# A nanobody against a DUF2203 domain-containing protein

The target is a DUF2203 domain-containing protein from Candidatus Woesearchaeota archaeon.

Target sequence: MMSKKYFTVEGAQKQLHKIKKSLSKLQNLKKAIGDITSVMIDPEEIEYEEFAETSTKLSKDFHKLYYEFYKELEKLEETRCLLKDLEQGMVDFYCKFENRDVLLCWKFGEERVKVWHETDSGFAGRKPIIDLEQ

Starting nanobody, numbered sequentially along the chain: QVKLEESGGGLVQAGRSLRLSCAASEHTYGHPIMGWFRQAPGKERESVAVIDVLIDITSYADSVKGRFTISRDNAKKTLYLQMNSLKPEDTAVYYCAARGYSADTFDSWGQGTQVTVSS

The two are predicted to dock like this:
């Protein structure tokens, strides 16, 4: 299995420093890519040679940033977290509870992993991790 | 793999519009490349529209550019295909599909939904 990794709360905590770093880079790269893709060039307002040069440079910058985004996403995947929302910086971690799968949940800005939810309930169904200790 | 389920197909007059939906079993970024494909009788399946749901970049087949719009509802984990100005040649079974960044081919597919455009 691509391989579900089951975490303890402490195991997930150990990954947060890497996850925070990767999420920050991914958000910055997404913004930079968005800035490039929003550039509008009117070919009637500039000479063809200038249009060709600008378009080529934008394409090269786009591919460089997209490659960096893919590399950083690979690093995030190495932590074995599940990226749920890049904009909000939300990740989950599989955890076993009473022989079933549950999800530990963390959001960018939170100091620690402190909530969980059922696999079918999402963010709205978050519950405190003390529930798992029984 | 992600489980995908299409809906919204049907019979529609040429010139009219139709919107297809694709529900995903969960919102995962392990399959950030999502798309719509179609297959007409006796023809090979072809790409219609593709979106990278993490960075919101889209691409379209030339035959549908300007008429079809791919989009995603962030809250509902739902992929859409808005099909405007439909033509009889758009008649096909439409499939929702997904893949990861490192995959060369789409590995998650829906069951398909029939779209029939009458003149």

Every structure and change in binding below is computed, not measured.

## The loops facing the target's helices and strands

Per the model, D52L/I55L/Y101L/S102L probably lowers affinity sharply. In the parent, the best design so far, CDR2's Asp52 hydrogen-bonds to target Tyr66, while Ile55 nestles among target Lys30, Ile33, Tyr66 and Phe69. CDR3's Tyr101 lies against target Tyr66, Phe69, Tyr70 and Leu73, and its neighbor Ser102 meets Tyr70. The mutant cannot be placed reliably, and no single leucine can be blamed.

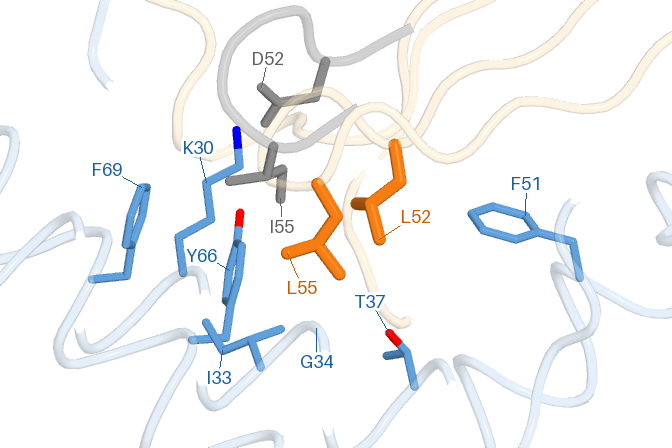
I55L and D52L near target Lys30, Ile33, Tyr66 and Phe69, with old side chains gray, new ones orange and target residues blue. Each close-up shows one of several predicted models, with close polar atoms joined by dashes; some don't hold up in repeat predictions, and the text doesn't count them.

Carrying Y29L/D52N/L54I, the modelled complex appears far less stable than the parent's. CDR1's Tyr29 normally rests on target Leu83, Lys84 and Asp85, while the binder's Leu54 touches target Phe69 and hydrogen-bonds through backbone to Lys30. These mutations look mild, yet together they leave the binding mode uncertain.

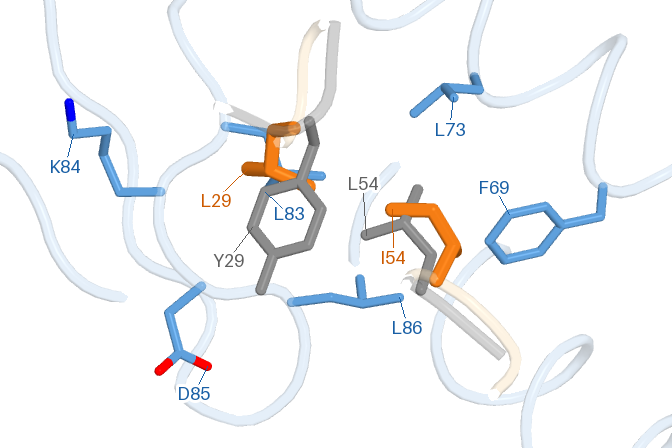
L54I and Y29L, overlaid on the parent's pose, near target Phe69, Leu73 and Leu83 to Leu86.

The predicted interaction of the D52E mutant loses much of the parent's strength, and no dependable pose emerges. Glutamate keeps the charge but adds a methylene, so the hydrogen bond to target Tyr66 may depend on precise reach.

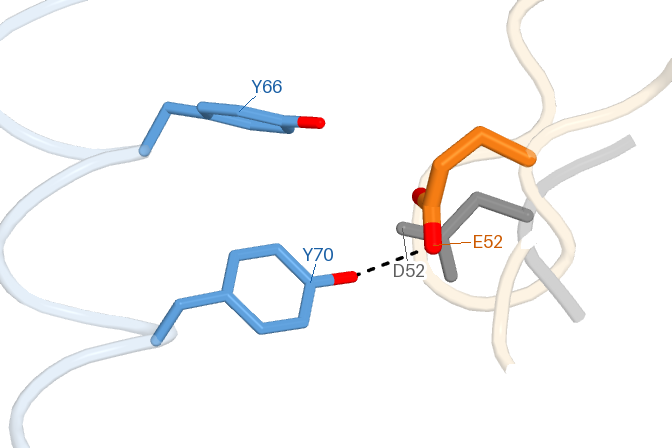
D52E beside target Tyr66 and Tyr70.

With Y29P/L54K/I55R, the nanobody is expected to bind far less strongly. Its placement is unresolved. Proline removes the ring lying along the target's strand, and two positive side chains replace hydrophobic ones near target Phe69 and the positive Lys30, a plausible mismatch.

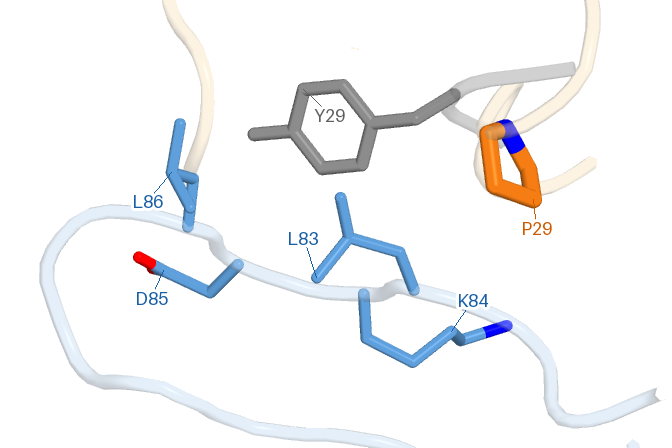
Y29P, overlaid on the parent's pose, near target Leu83 to Leu86.

Per the model, E26R probably weakens binding greatly. CDR1's Glu26 only grazes target Lys84, yet the mutant has no trustworthy pose. Reversing the charge may turn a weak attraction into repulsion.

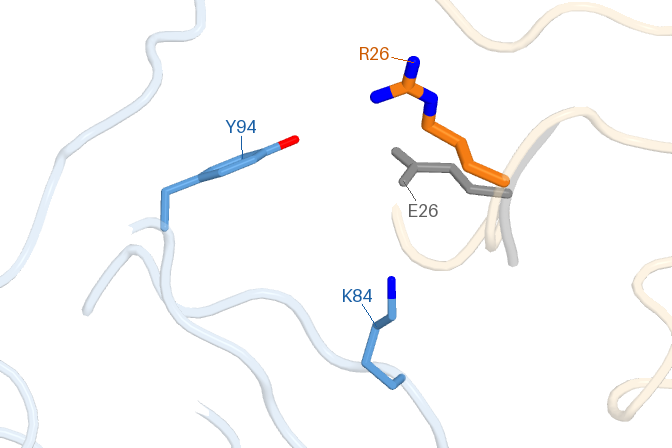
E26R, overlaid on the parent's pose, near target Lys84 and Tyr94.

With Y29Q/D52Y/S102F, the computed complex looks much less stable. The mutant gives up the ring beside target Leu83 and puts bulky aromatics where small residues meet target Tyr66 and Tyr70. Crowding is possible, but the pose is too uncertain to show it.

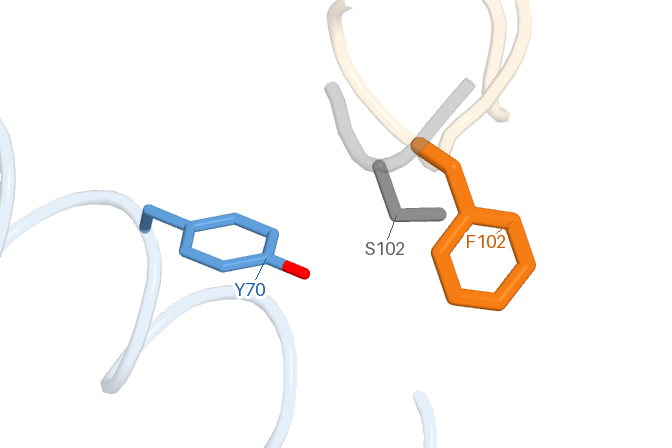
S102F, overlaid on the parent's pose, beside target Tyr70.

The Y29L/L54I/I55G/Y101W mutant's predicted interaction falls far short of the parent's, with no clear docking. Glycine removes the side chain that fits between target Ile33 and Phe69, while tryptophan needs extra room near target Tyr70. Either could matter, as could the other mutations.

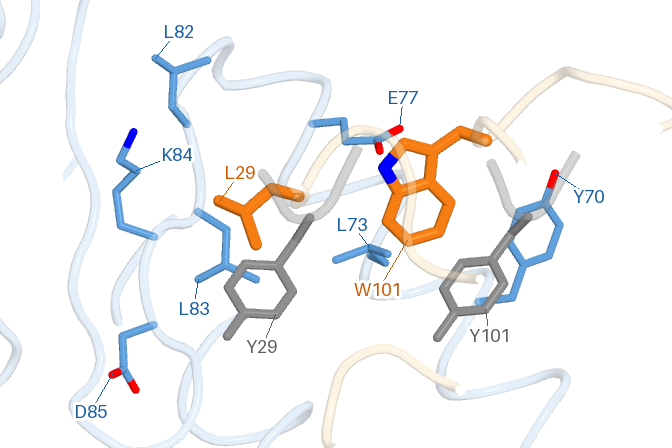
Y101W and Y29L, overlaid on the parent's pose, near target Tyr70, Leu73, Glu77 and Leu82 to Asp85.

Given D52G, the nanobody is expected to bind much more weakly, and it finds no settled position. Glycine has no side chain to bond with target Tyr66 and may also loosen CDR2.

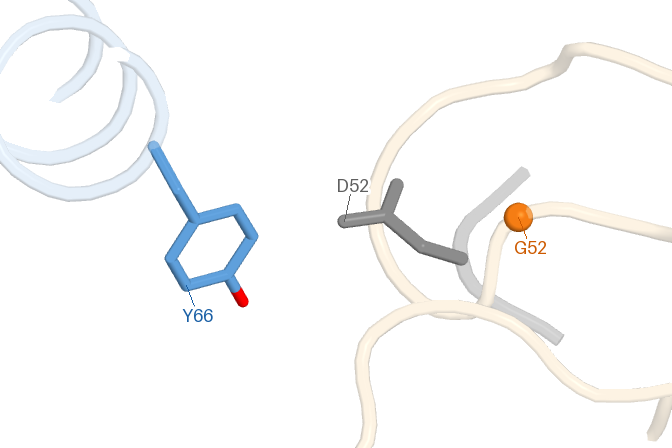
D52G beside target Tyr66.

Per the model, D52E/D56G/S102G probably costs a great deal of affinity. Besides repeating D52E, already damaging alone, it removes binder Asp56's salt bridge to target Lys30 and the serine touching target Tyr70. No reliable pose remains to show what the glycines do.

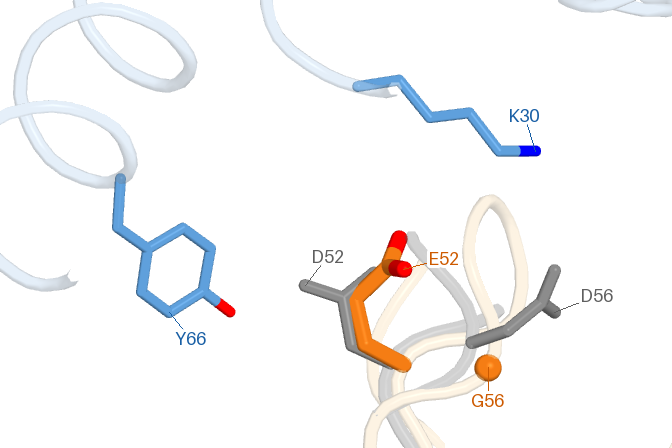
D52E and D56G, overlaid on the parent's pose, near target Lys30 and Tyr66.

Carrying D56N, the modelled complex appears far less stable, and its geometry is doubtful. Asparagine keeps aspartate's size without its charge, suggesting that this parent relies on the salt bridge to target Lys30.

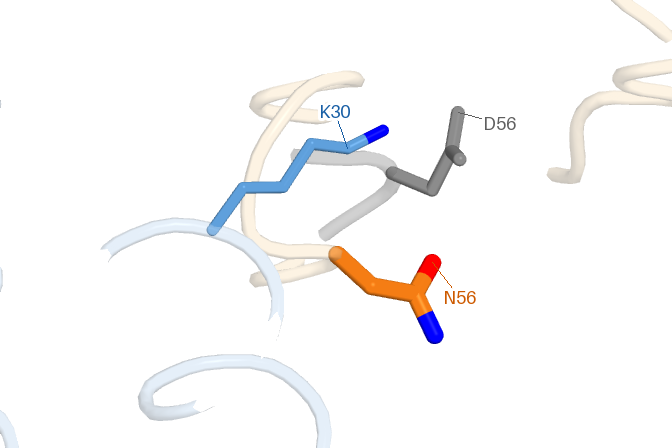
D56N beside target Lys30.

## Target Lys84 and the helical patch around Tyr66

The predicted interaction of the E26D/H31F/I55L mutant gains strength over the parent's. Binder Asp26 forms a salt bridge with target Lys84, which glutamate merely brushed. Leu55 keeps isoleucine's partners, and CDR1's Phe31, like the histidine before it, makes no consistent contact. The salt bridge is a plausible contributor, though its effect is not isolated. This mutant becomes the parent.

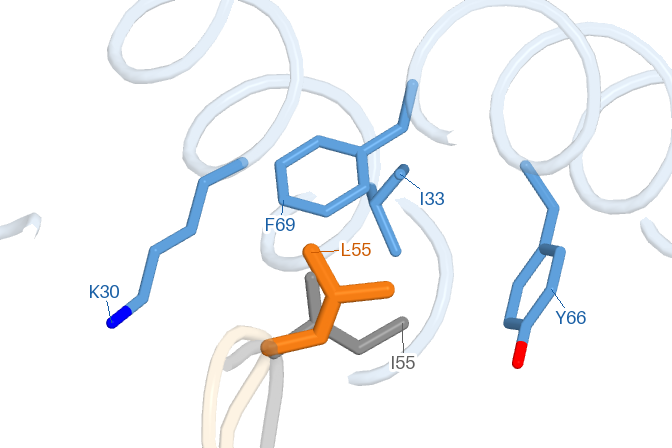
I55L among target Lys30, Ile33, Tyr66 and Phe69.

With Y29N/L54D/L55D/I57G, the nanobody is expected to bind far less strongly, and no credible pose is found. Aspartates replace the leucines against target Phe69, while glycine removes binder Ile57's contact with target Phe62 and asparagine displaces the CDR1 tyrosine. Burying charges in a hydrophobic patch is usually costly and may be so here.

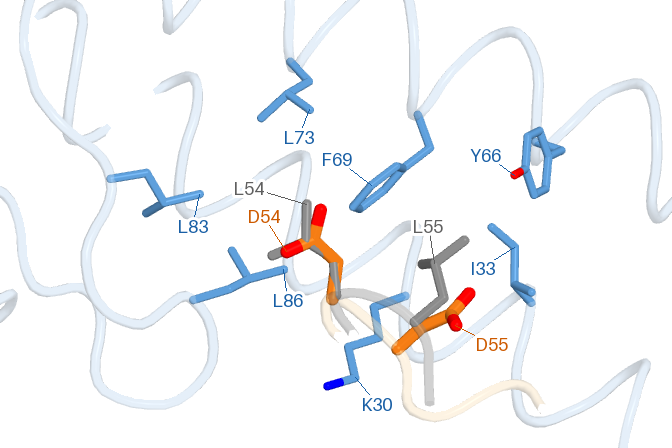
L55D and L54D, overlaid on the parent's pose, near target Lys30, Ile33, Tyr66, Phe69 and Leu73.

Per the model, D52N probably lowers affinity. Asparagine hydrogen-bonds to target Tyr70 instead of Tyr66, and binder Tyr101 loses touch with target Phe69. Taken with the glutamate and glycine results, this suggests that position 52 needs both aspartate's length and its charge.

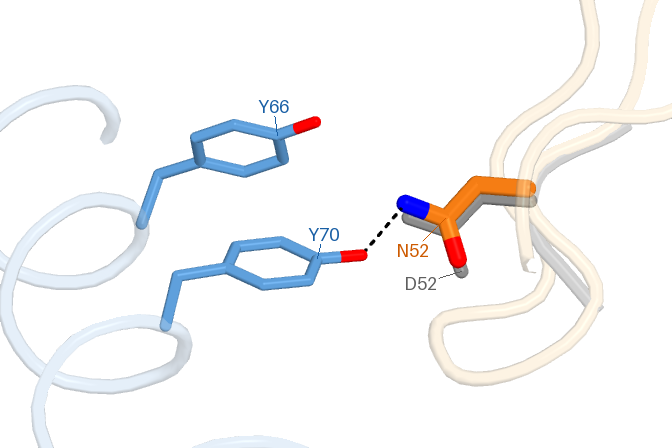
D52N beside target Tyr66 and Tyr70.

## CDR1 and CDR3 around target Tyr70 and Glu77

Carrying P32Q/I33R/G100R/Y101R, the modelled complex appears more stable than the parent's. Binder Gln32 hydrogen-bonds to target Tyr66 and leans on Tyr70, where proline made no lasting contact. Arg101 gives up target Tyr66 and Phe69 but keeps Tyr70 and Leu73 and forms a salt bridge with Glu77. Binder Arg33 only skims Tyr66, as isoleucine did, and Arg100 has no regular partner.

Elsewhere, binder Asp52 gains a hydrogen bond to target Tyr70, Leu55 reaches the same ring, and framework Asn74 bonds to the backbone of target Lys84. This wider polar network may explain the gain. All four mutations carry forward.

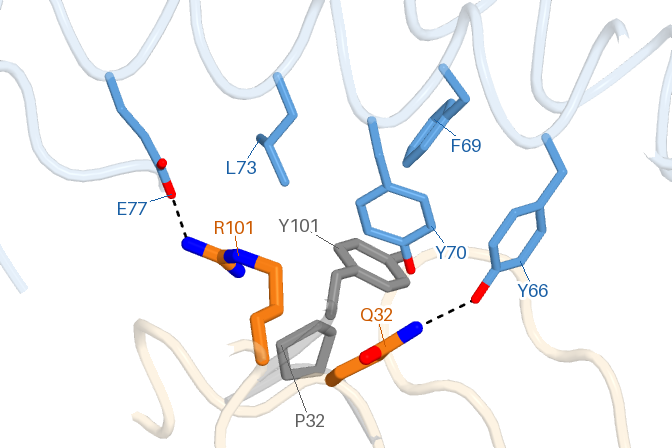
Y101R and P32Q near target Tyr66, Phe69, Tyr70, Leu73 and Glu77.

The Y29W/L54A/R101Y mutant makes a stronger predicted interaction than the parent. The pose shifts, and binder Trp29 only brushes target Leu83 and Lys84, where tyrosine sat firmly. Ala54 keeps the backbone bond to target Lys30 and the contact with Phe69, but no longer reaches Leu73. The restored Tyr101 lies along target Tyr70, Leu73, Glu74 and Glu77, hydrogen-bonding to the last.

Binder His27 leaves target Lys84 for Tyr94 and Leu103 and bonds to the backbone of Thr119. These gains apparently outweigh losing binder Gln32's hydrogen bond to Tyr66 and Asp56's salt bridge. This mutant is the new parent.

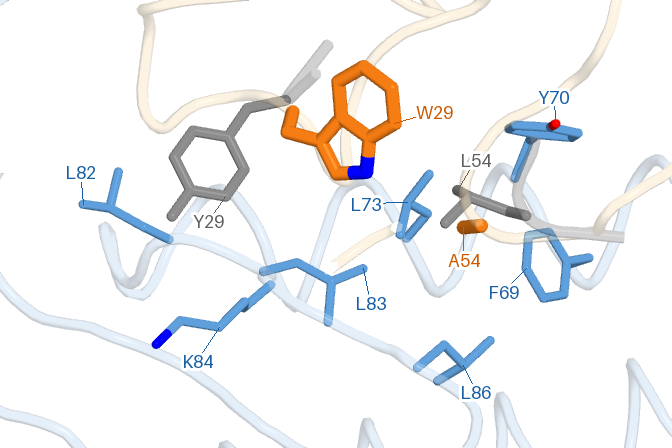
L54A and Y29W near target Phe69, Tyr70, Leu73 and Leu82 to Lys84.

## The hydrophobic surface from target Leu83 to Phe62

With F31R/R33V/L55V, the nanobody is expected to bind far more weakly. In the current parent, Phe31 sits among target Leu73, Leu76, Glu77, Leu82 and Leu83, and Arg33 hydrogen-bonds to target Tyr66. The mutant puts a charge into that leucine-rich site, removes the bonding group and shortens binder Leu55. Its pose is too unreliable to separate these effects.

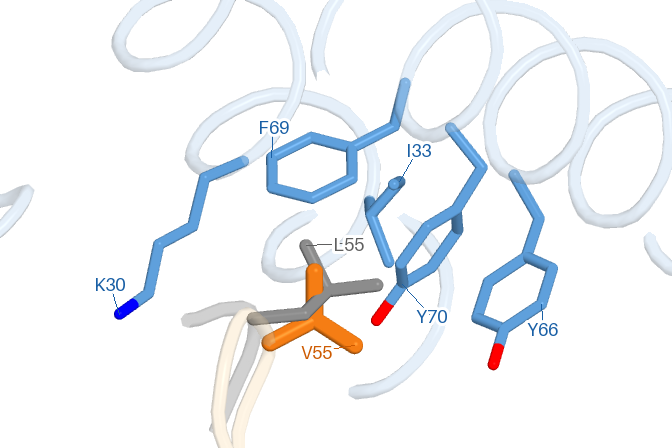
L55V among target Lys30, Ile33, Tyr66, Phe69 and Tyr70.

Per the model, W29G/R33W/L55F/Y101F probably reduces affinity steeply. Binder Phe55 keeps leucine's partners, and Gly29 still grazes target Leu83. However, Trp33 loses the hydrogen bond to target Tyr66, and Phe101, lacking a hydroxyl, loses the bond to Glu77 as well as contact with Tyr70. The pose shifts, taking binder His27 from target Tyr94, Leu103 and Thr119 to Leu82. Binder Gln32 regains Tyr66 and Tyr70, evidently without compensating.

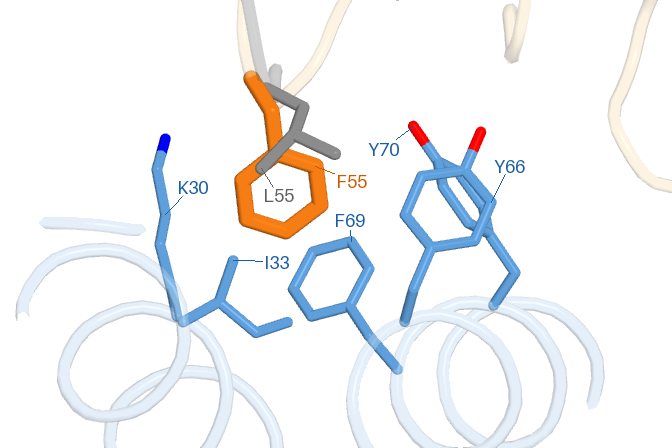
L55F, with the parent overlaid on the new pose, among target Lys30, Ile33, Tyr66, Phe69 and Tyr70.

Carrying I57L, the modelled complex appears more stable than the parent's. Both side chains touch target Phe62 and Tyr66, so the contacts do not explain the gain, although leucine's different branching may fit these rings better. The mutation is kept.

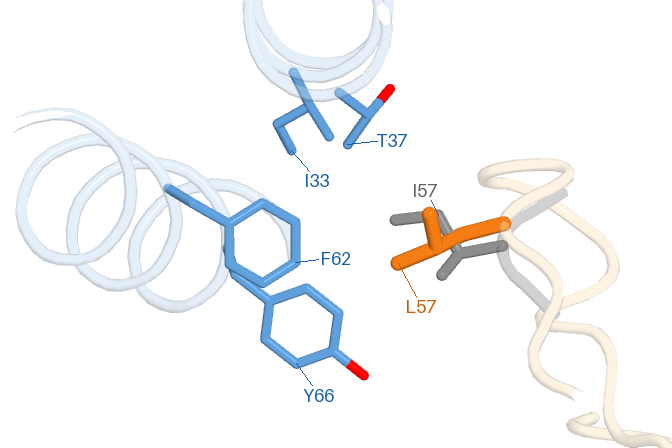
I57L near target Ile33, Thr37, Phe62 and Tyr66.

## What the target wants from a binder

The I57L mutant is the best design overall, predicted to bind far better than the starting nanobody, with a confidently modelled interface.

Final sequence: QVKLEESGGGLVQAGRSLRLSCAASDHTWGFQRMGWFRQAPGKERESVAVIDVALDLTSYADSVKGRFTISRDNAKKTLYLQMNSLKPEDTAVYYCAARRYSADTFDSWGQGTQVTVSS

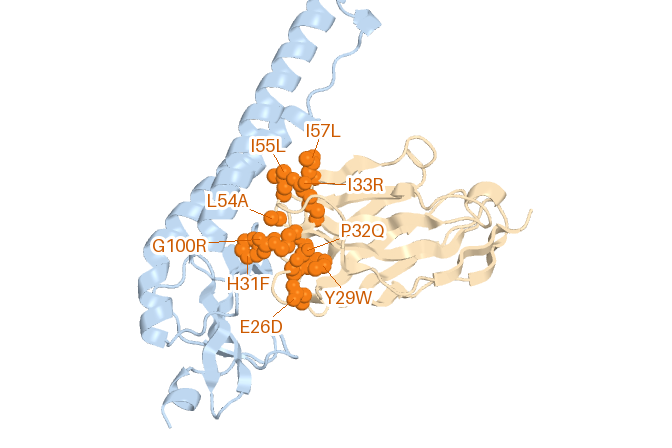
The final complex, with the target pale blue, the binder pale orange and side chains that differ from the start as orange spheres.

The predictions favor hydrophobic cover for the target's helices: leucines at binder positions 55 and 57 against target Ile33, Phe62, Tyr66 and Phe69, with alanine sufficient at 54. Binder Phe31 fills the site between target Leu73, Leu82 and Leu83.

They also favor well-placed polar partners. Binder Asp52 bonds to target Tyr66 and Tyr70, Arg33 to Tyr66, and Tyr101 to Glu77, which also pairs with Arg100. Further along, binder Gly30 bonds backbone to backbone with target Leu83, Asn74 bonds to Asp85, and His27 reaches Tyr94, Leu103 and Thr119.

The clearest things to avoid are replacing binder Asp52 and putting a positive charge at 26. Neutralizing Asp56 is costly in the starting pose, though its salt bridge later disappears. Charges at binder positions 31, 54 and 55 also fare poorly in the predictions, but are tested only alongside other mutations.